# Shaping a helical minibinder against TsaE

The target is the tRNA threonylcarbamoyladenosine biosynthesis protein TsaE, from the Bacteroidota/Chlorobiota group: MIIYTNSEEETIHTAEKFAAGLTPGDIVALYGDLGTGKTEFTKGICNYFGVEEIVTSPTFTIVNKYNAKINKKPLTIYHIDLYRLEKEAELLEIGFNEYLNDDEAITIIEWSDRTNQIPTRSIKVKIMYKPDEDDFRIIEIIHPELEEIGV

The starting binder has 92 residues: GEADERDDERLRELLRLFERLQEEFRRFLERFARARERGKLSARQDRRYRAYFNLFSPYIEEFFQSLQRLLRRRRRRRAASSASSDSSSSSQ

Modelled complex:
Amino acid sequence: MIIYTNSEEETIHTAEKFAAGLTPGDIVALYGDLGTGKTEFTKGICNYFGVEEIVTSPTFTIVNKYNAKINKKPLTIYHIDLYRLEKEAELLEIGFNEYLNDDEAITIIEWSDRTNQIPTRSIKVKIMYKPDEDDFRIIEIIHPELEEIGV
Amino acid sequence: GEADERDDERLRELLRLFERLQEEFRRFLERFARARERGKLSARQDRRYRAYFNLFSPYIEEFFQSLQRLLRRRRRRRAASSASSDSSSSSQ
């Protein structure tokens, strides 16, 4: 499914609406070039779940952990940025699979194209810009569970 | 002019994008309807379908309204341009 946005605010708002379909254990894999709005989309998800911490991409720390809420109950959001990933072995060092297997958390992964270890069950969000249109974004959402229903 | 050509190209692109959006949403609705008929939606899946519907349905409507506004503005500009030409003729 494709959505077009014309501002950073619209991208954040789109992500807030998208987040309504998320539950603990979900993985959101973000794809897109530098400056396309992956962190803005992450902010929208975090806003929906009541995160009050400052949401910034953890490019150097690799993983941030936010305290969130779902239906008034505690929820953890892991925010992972794979931009600096050079070797697959580094995923083991950060405990990547342990984040992915946490049924009580939502995991958001920026730069998901840096590894082939993104689970097929992940919800993929691809953000593209159009040259010469600074604020225009194309957001493609691929939700494998919804694609499988009705087969 | 050049501004008119850029407006025309932008409008054609937006119409192509709207057609893609409508087709994808139609396919989504068909999958959802089929799954409901078979009784194969878990509570989690039903919640996700409803959230996805609530994301896209108003977005499609707003996109369509934006296109209608652009089409009305383009018709007004073309009508104004023709009226200037006709005005020149009718003064004879």

The site includes the target's opening strand (M1 to Y4), the helix running through E10, T14, K17 and G21, the loop after it, and residues from E133 to V151. All structures and binding effects here come from computation, not measurement. Each trial edits the best binder so far, called the reference.

## The binder's helices and connecting loop

What should we expect from R34L/R38Y/L55I? Binding is likely impaired relative to the reference. Two helix 1 arginines lose their charge, and a helix 2 leucine becomes isoleucine. Neither the start nor this variant has a reliably modelled placement on the target, so contacts cannot explain the result.

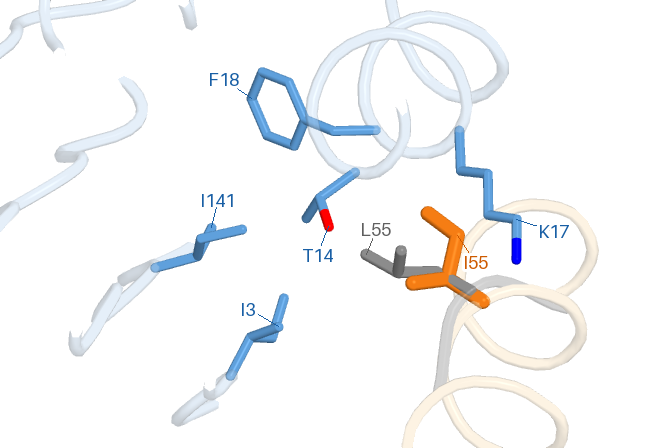
L55I near target I3, T14, K17, F18 and I141, with the old side chain gray, the new one orange and target residues blue. Each close-up shows one of several predicted models, with close polar atoms joined by dashes; some don't hold up in repeat predictions, and the text doesn't count them.

If L17A/R34N/L41I/L55T were made, would it lose grip? Yes, its predicted grip loosens. The edits span both helices and the loop, and two replace leucine with something smaller. The placement is still uncertain, so no single edit can be blamed.

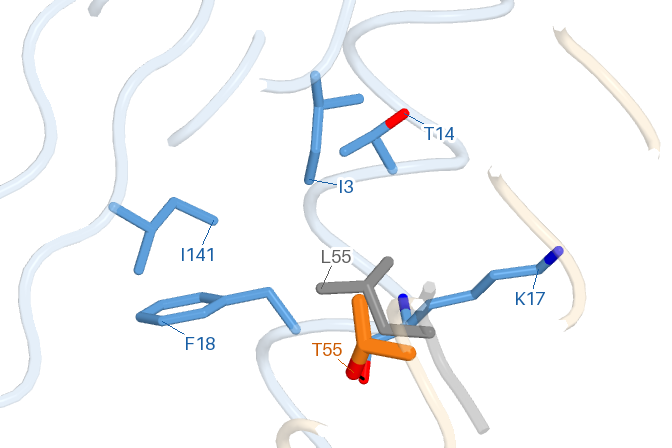
L55T beside target I3, T14, K17, F18 and I141.

Does E13L raise binding? It is predicted to. The binder now takes a defined position, with L13 of helix 1 against target K130. Leucine offers a nonpolar surface that may suit the lysine's hydrocarbon stem, and it also favors a helix. L13 joins the reference.

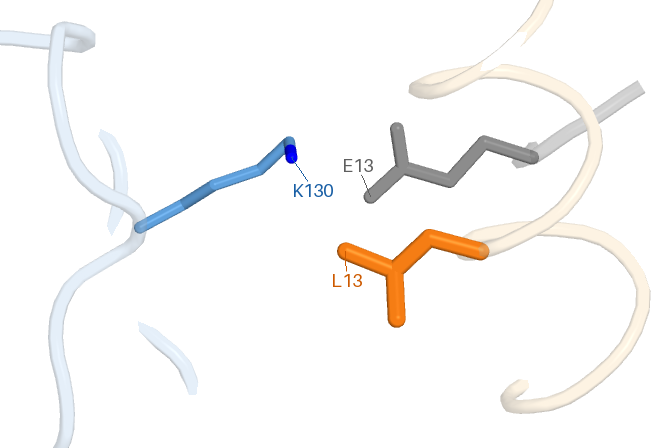
E13L next to target K130.

## Helix 2 along the target surface

Would F63Q hurt how this binder sticks? No, it likely has no real effect. The helix 2 phenylalanine rests on target Y4, while glutamine finds no lasting partner, and binder Q45 also leaves target I149. The aromatic contact seems dispensable, and the reference stands.

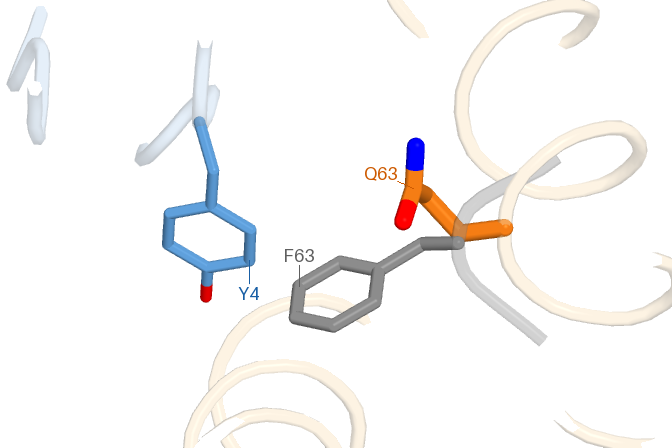
F63Q near target Y4.

If we swap in Q45L/F63Q/S66V, does the binder hold on any differently? Yes, it is predicted to hold better. L45 keeps glutamine's contact with target I149 and adds E145. This time Q63 lies against target Y4 and hydrogen-bonds to it, while V66 gives up serine's faint touch there. Binder R44 loses its salt bridge to target D26.

Since F63Q alone was neutral, the gain presumably needs at least one of its companions, perhaps leucine meeting the nonpolar I149. All three carry forward.

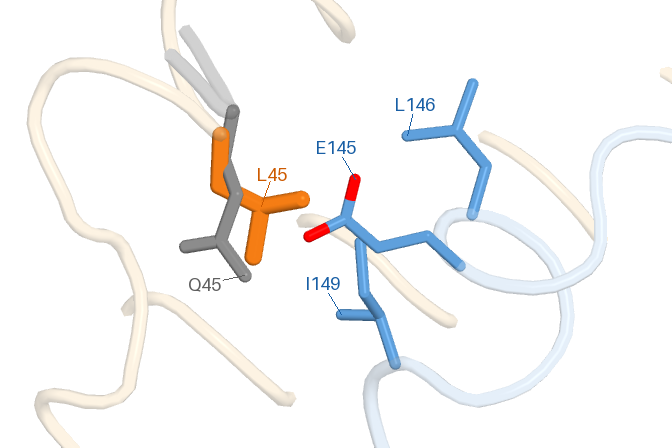
Q45L with target E145, L146 and I149.

How is L55M expected to compare with the reference? Binding is likely comparable. Leucine sits against target I3, K17 and F18, and the flexible methionine also reaches T14 and I141, but binder R48 loses a hydrogen bond to the target's G21 backbone. Either side chain seems to suit this largely nonpolar patch, and leucine stays.

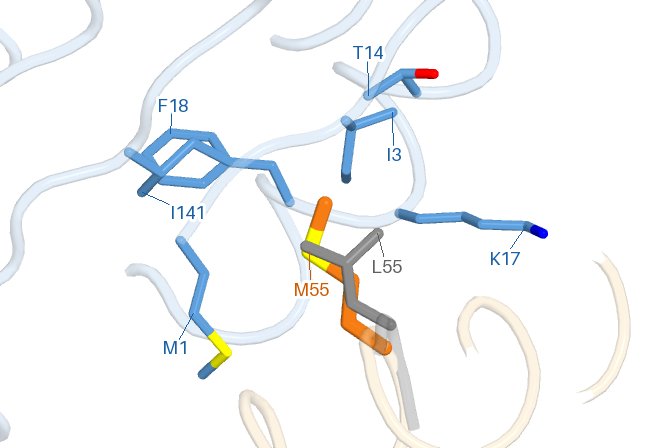
L55M among target M1, I3, T14, K17, F18 and I141.

Would L15Q/Y52L/L55M/F56Y loosen the grip? No, the predicted grip tightens. Y52 lies against target M1, I141, H143 and L146, whereas the smaller L52 keeps only H143. Y56 retains the contact with target M1, adds a hydrogen bond to its backbone and reaches I3. M55 keeps leucine's partners, and position 15 stays off the interface.

Helix 1 also engages differently: binder L17 gains target F136, and L21 and E24 gain I2, although R31 loses contacts. A better overall fit may explain the gain, with no edit singled out. All four are kept.

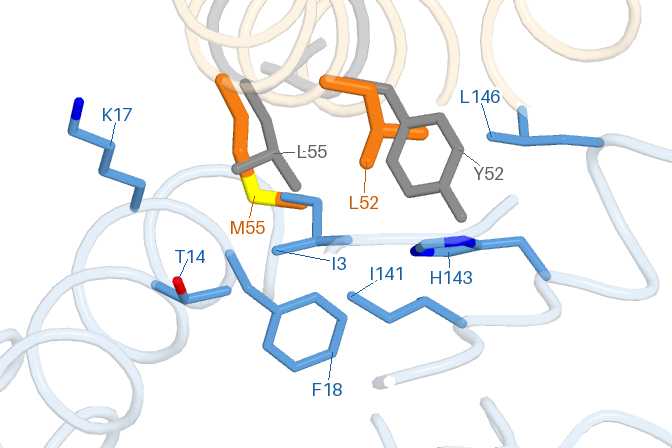
L55M and Y52L with target I3, T14, K17, F18, I141, H143 and L146.

## Helix 1 and the surfaces around the opening strand

Does L17A raise binding? It doesn't; predicted binding drops sharply. L17 spans target I2, Y4, F136 and I138, but alanine reaches only Y4, and binder L13 and L14 lose contacts too. This hydrophobic face appears to need a side chain long enough to cover it, so L17 remains.

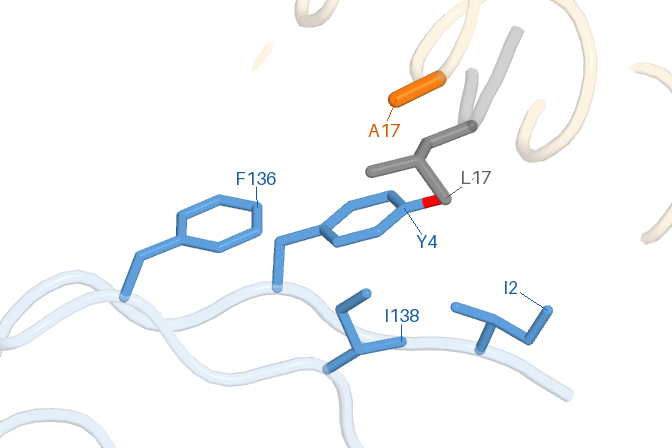
L17A facing target I2, Y4, F136 and I138.

Would P58G hurt how the binder sticks? No, it should help, according to the prediction. Neither residue has a lasting target contact. Proline lacks the backbone NH that a helix uses for hydrogen bonding, so removing it may let helix 2 settle differently. Binder M55 gains target M1 and Y59 hydrogen-bonds to T14, while L21 moves from M1 to I3 and L17 loses I2 and F136. G58 enters the reference.

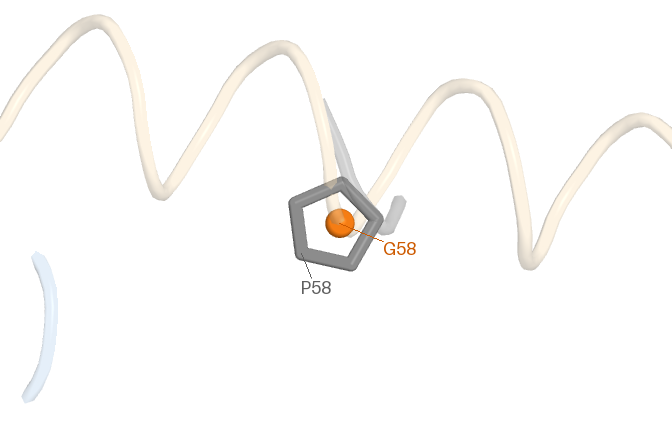
P58G, with no target residue close enough to draw.

If we swap in L14A, does the hold change? Yes, the binder is predicted to lose much of it. L14 lies against target Y4 and F136, and alanine meets neither. Binder R10 also loses its hydrogen bond to target N6 and its salt bridge to E133. In this arrangement, leucine seems to steady that stretch of helix 1, and it is retained.

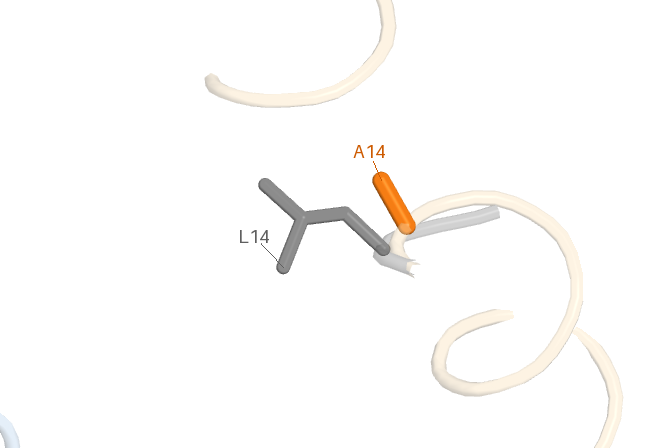
L14A, with the old binder laid onto the new pose and no target residue close enough to draw.

What should we expect from R73K? Binding is likely comparable to the reference, which stays unchanged. The edit preserves a positive charge far along helix 2, where neither side chain consistently meets the target.

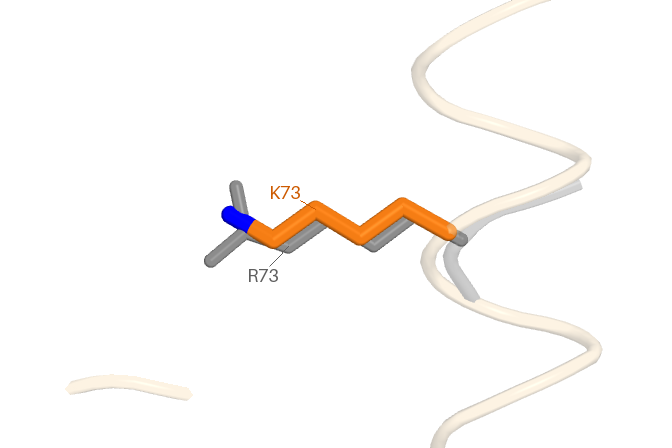
R73K, with no target residue near enough to show.

If R10K/R20H/M55W were made, would it lose grip? Yes, its predicted grip loosens greatly. K10 lacks arginine's links to target N6 and E133, and H20 gives up I2. W55 keeps methionine's partners and adds target I3, T14 and I141, yet binder L13 and L14 come away from F136. The bulky ring may displace the binder, or the lost arginines may matter more. None of the edits is kept.

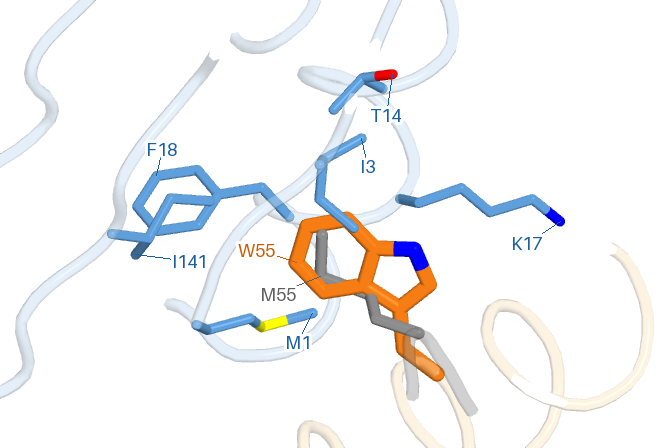
M55W among target M1, I3, T14, K17, F18 and I141.

## The target's G21 loop and C-terminal end

Does R6Q/E24S/R31L/R48W raise binding? It doesn't; it lowers predicted binding. On helix 2, R48 forms salt bridges with target D26 and E145. Tryptophan trades these for contacts with F18, G21, L22, I123 and H143. On helix 1, S24 loses target M1 but keeps a hydrogen bond to the I2 backbone, L31 settles on I149, and position 6 stays clear.

Removing a positive charge between two acidic residues is a plausible cost, though it is not tested alone. The reference holds.

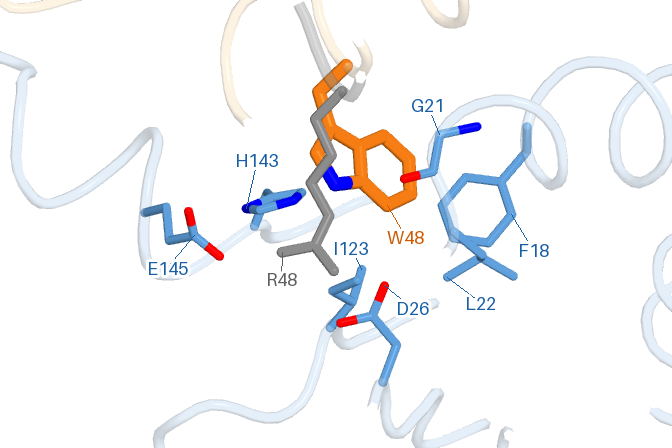
R48W with target F18, G21, L22, D26, I123, H143 and E145.

Would L21V/L45A/V66I hurt how the binder sticks? Yes, it is predicted to hurt badly. V21 loses leucine's contact with target I3 and only brushes I2 and Y4. A45 merely grazes E145, L146 and I149, and I66 exchanges a faint contact with Y4 for one with E10. Shortening two leucines probably loosens the packing in separate places, and the set is dropped.

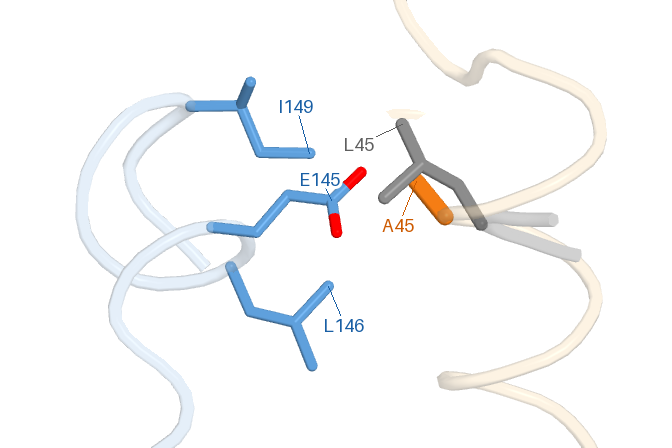
L45A near target E145, L146 and I149.

If we swap in R47W, does the binder hold on differently? Yes, its predicted hold is far weaker. R47, on helix 2, hydrogen-bonds to the backbone of target A20 and L22. Tryptophan lies against G21, L22 and T23 without those bonds. Exposed backbone carbonyls where a helix ends likely suit arginine's hydrogen-bond donors better than a large ring, so R47 stays.

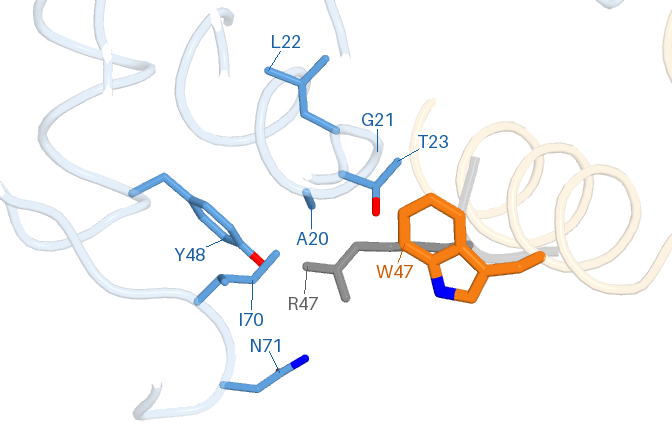
R47W with target A20, G21, L22, T23, Y48, I70 and N71.

## Around target Y4 and T14

How is L14F/F32L/Y59F expected to compare? Binding is likely much impaired relative to the reference. F14 keeps target Y4 and F136, while L32, also on helix 1, loses I149. F59 adds M1 and K17 but lacks the hydroxyl for tyrosine's hydrogen bond to T14. Binder R10 also loses target N6. The contacts do not identify a single cause, and the edits are discarded.

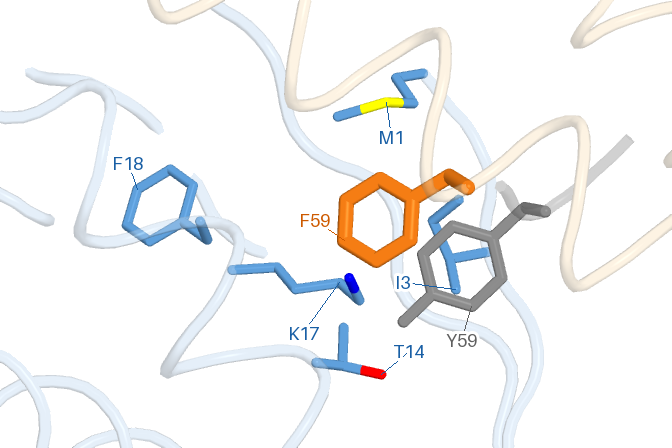
Y59F beside target M1, I3, T14, K17 and F18.

Would L14A/A51K/Y59L lose grip? No, its predicted grip tightens greatly, and the binder shifts on the target. A14 now touches target Y4, though not F136. On helix 2, K51 leaves alanine's partner A20 for G21 and T23. L59 gives up I3 and the T14 hydrogen bond, and nestles against M1, T14 and K17. Binder L17 moves from target Y4 to I2, L21 gains M1, and F28 gains L146.

L14A alone was very costly, so the new position apparently changes what residue 14 needs. The three edits carry forward together.

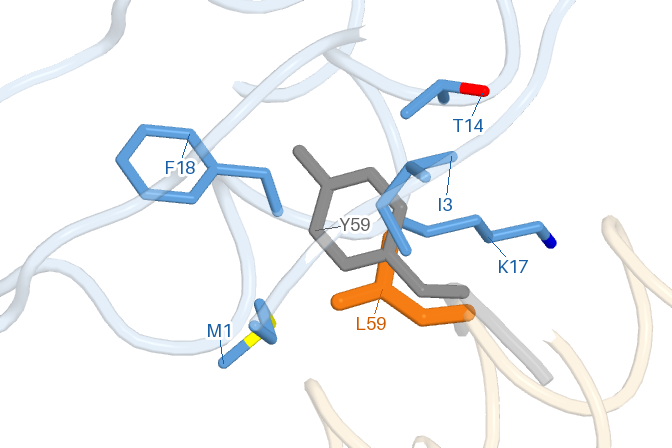
Y59L, with the old binder laid onto the new pose, near target M1, I3, T14, K17 and F18.

Does R10Q raise binding? It doesn't; predicted binding is flat. R10 rests on target Y4 and forms a salt bridge with E133. Glutamine hydrogen-bonds to both and touches F136, while binder E9 comes close to the like-charged E133. These changes may offset one another, and R10 is kept.

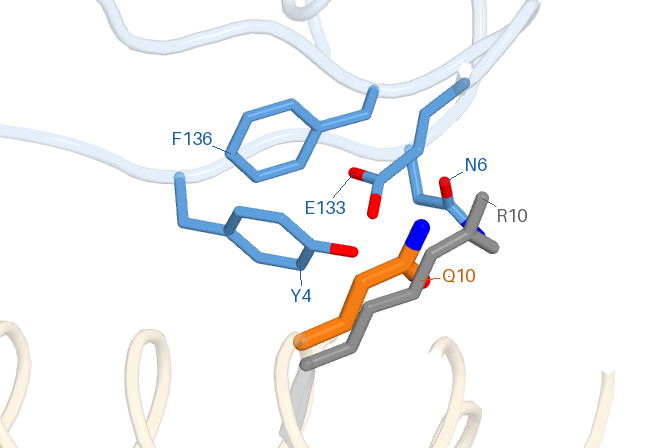
R10Q with target Y4, N6, E133 and F136.

## The whole interface

The best design comes from L14A/A51K/Y59L and has a confidently modelled interface, with predicted binding far better than the start's: GEADERDDERLRLAQRLFERLQEEFRRFLERFARARERGKLSARLDRRYRKLFNMYSGLIEEQFQVLQRLLRRRRRRRAASSASSDSSSSSQ

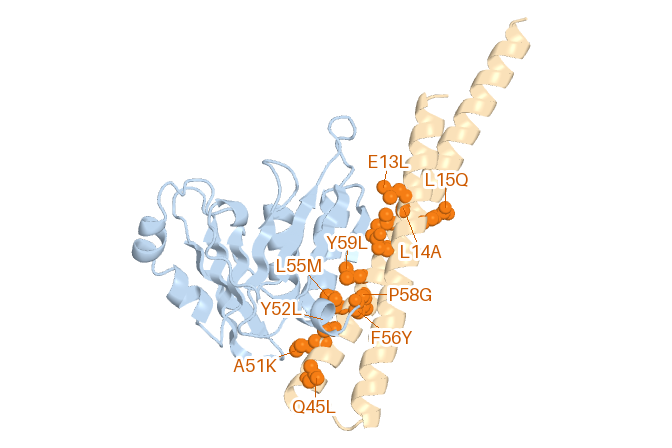
The final complex, with the target pale blue, the binder pale orange and side chains that differ from the start as orange spheres.

The predictions favor nonpolar coverage of the target's opening strand and its neighbors. On binder helix 1, L13, L17 and L21 cover target M1 to Y4 and F136, and F28 meets L146 and V151. On helix 2, L52, M55, Y56 and L59 pack around target M1, T14, K17, F18, H143 and L146, with V66 and L70 on Y4.

At the edges, they favor long polar side chains: binder R48 between target D26 and E145, K51 by G21 and T23, Q63 at the Y4 backbone, R69 by E10, and arginine or glutamine at position 10 by E133.

They disfavor alanine at 17, proline at 58 and tryptophan at 47, and less directly tryptophan at 48 or 55 and shorter side chains at 21 and 45. Alanine at 14 is favored only in the shifted arrangement with K51 and L59, so judge each side chain by its surroundings as well as by how much of the target it touches.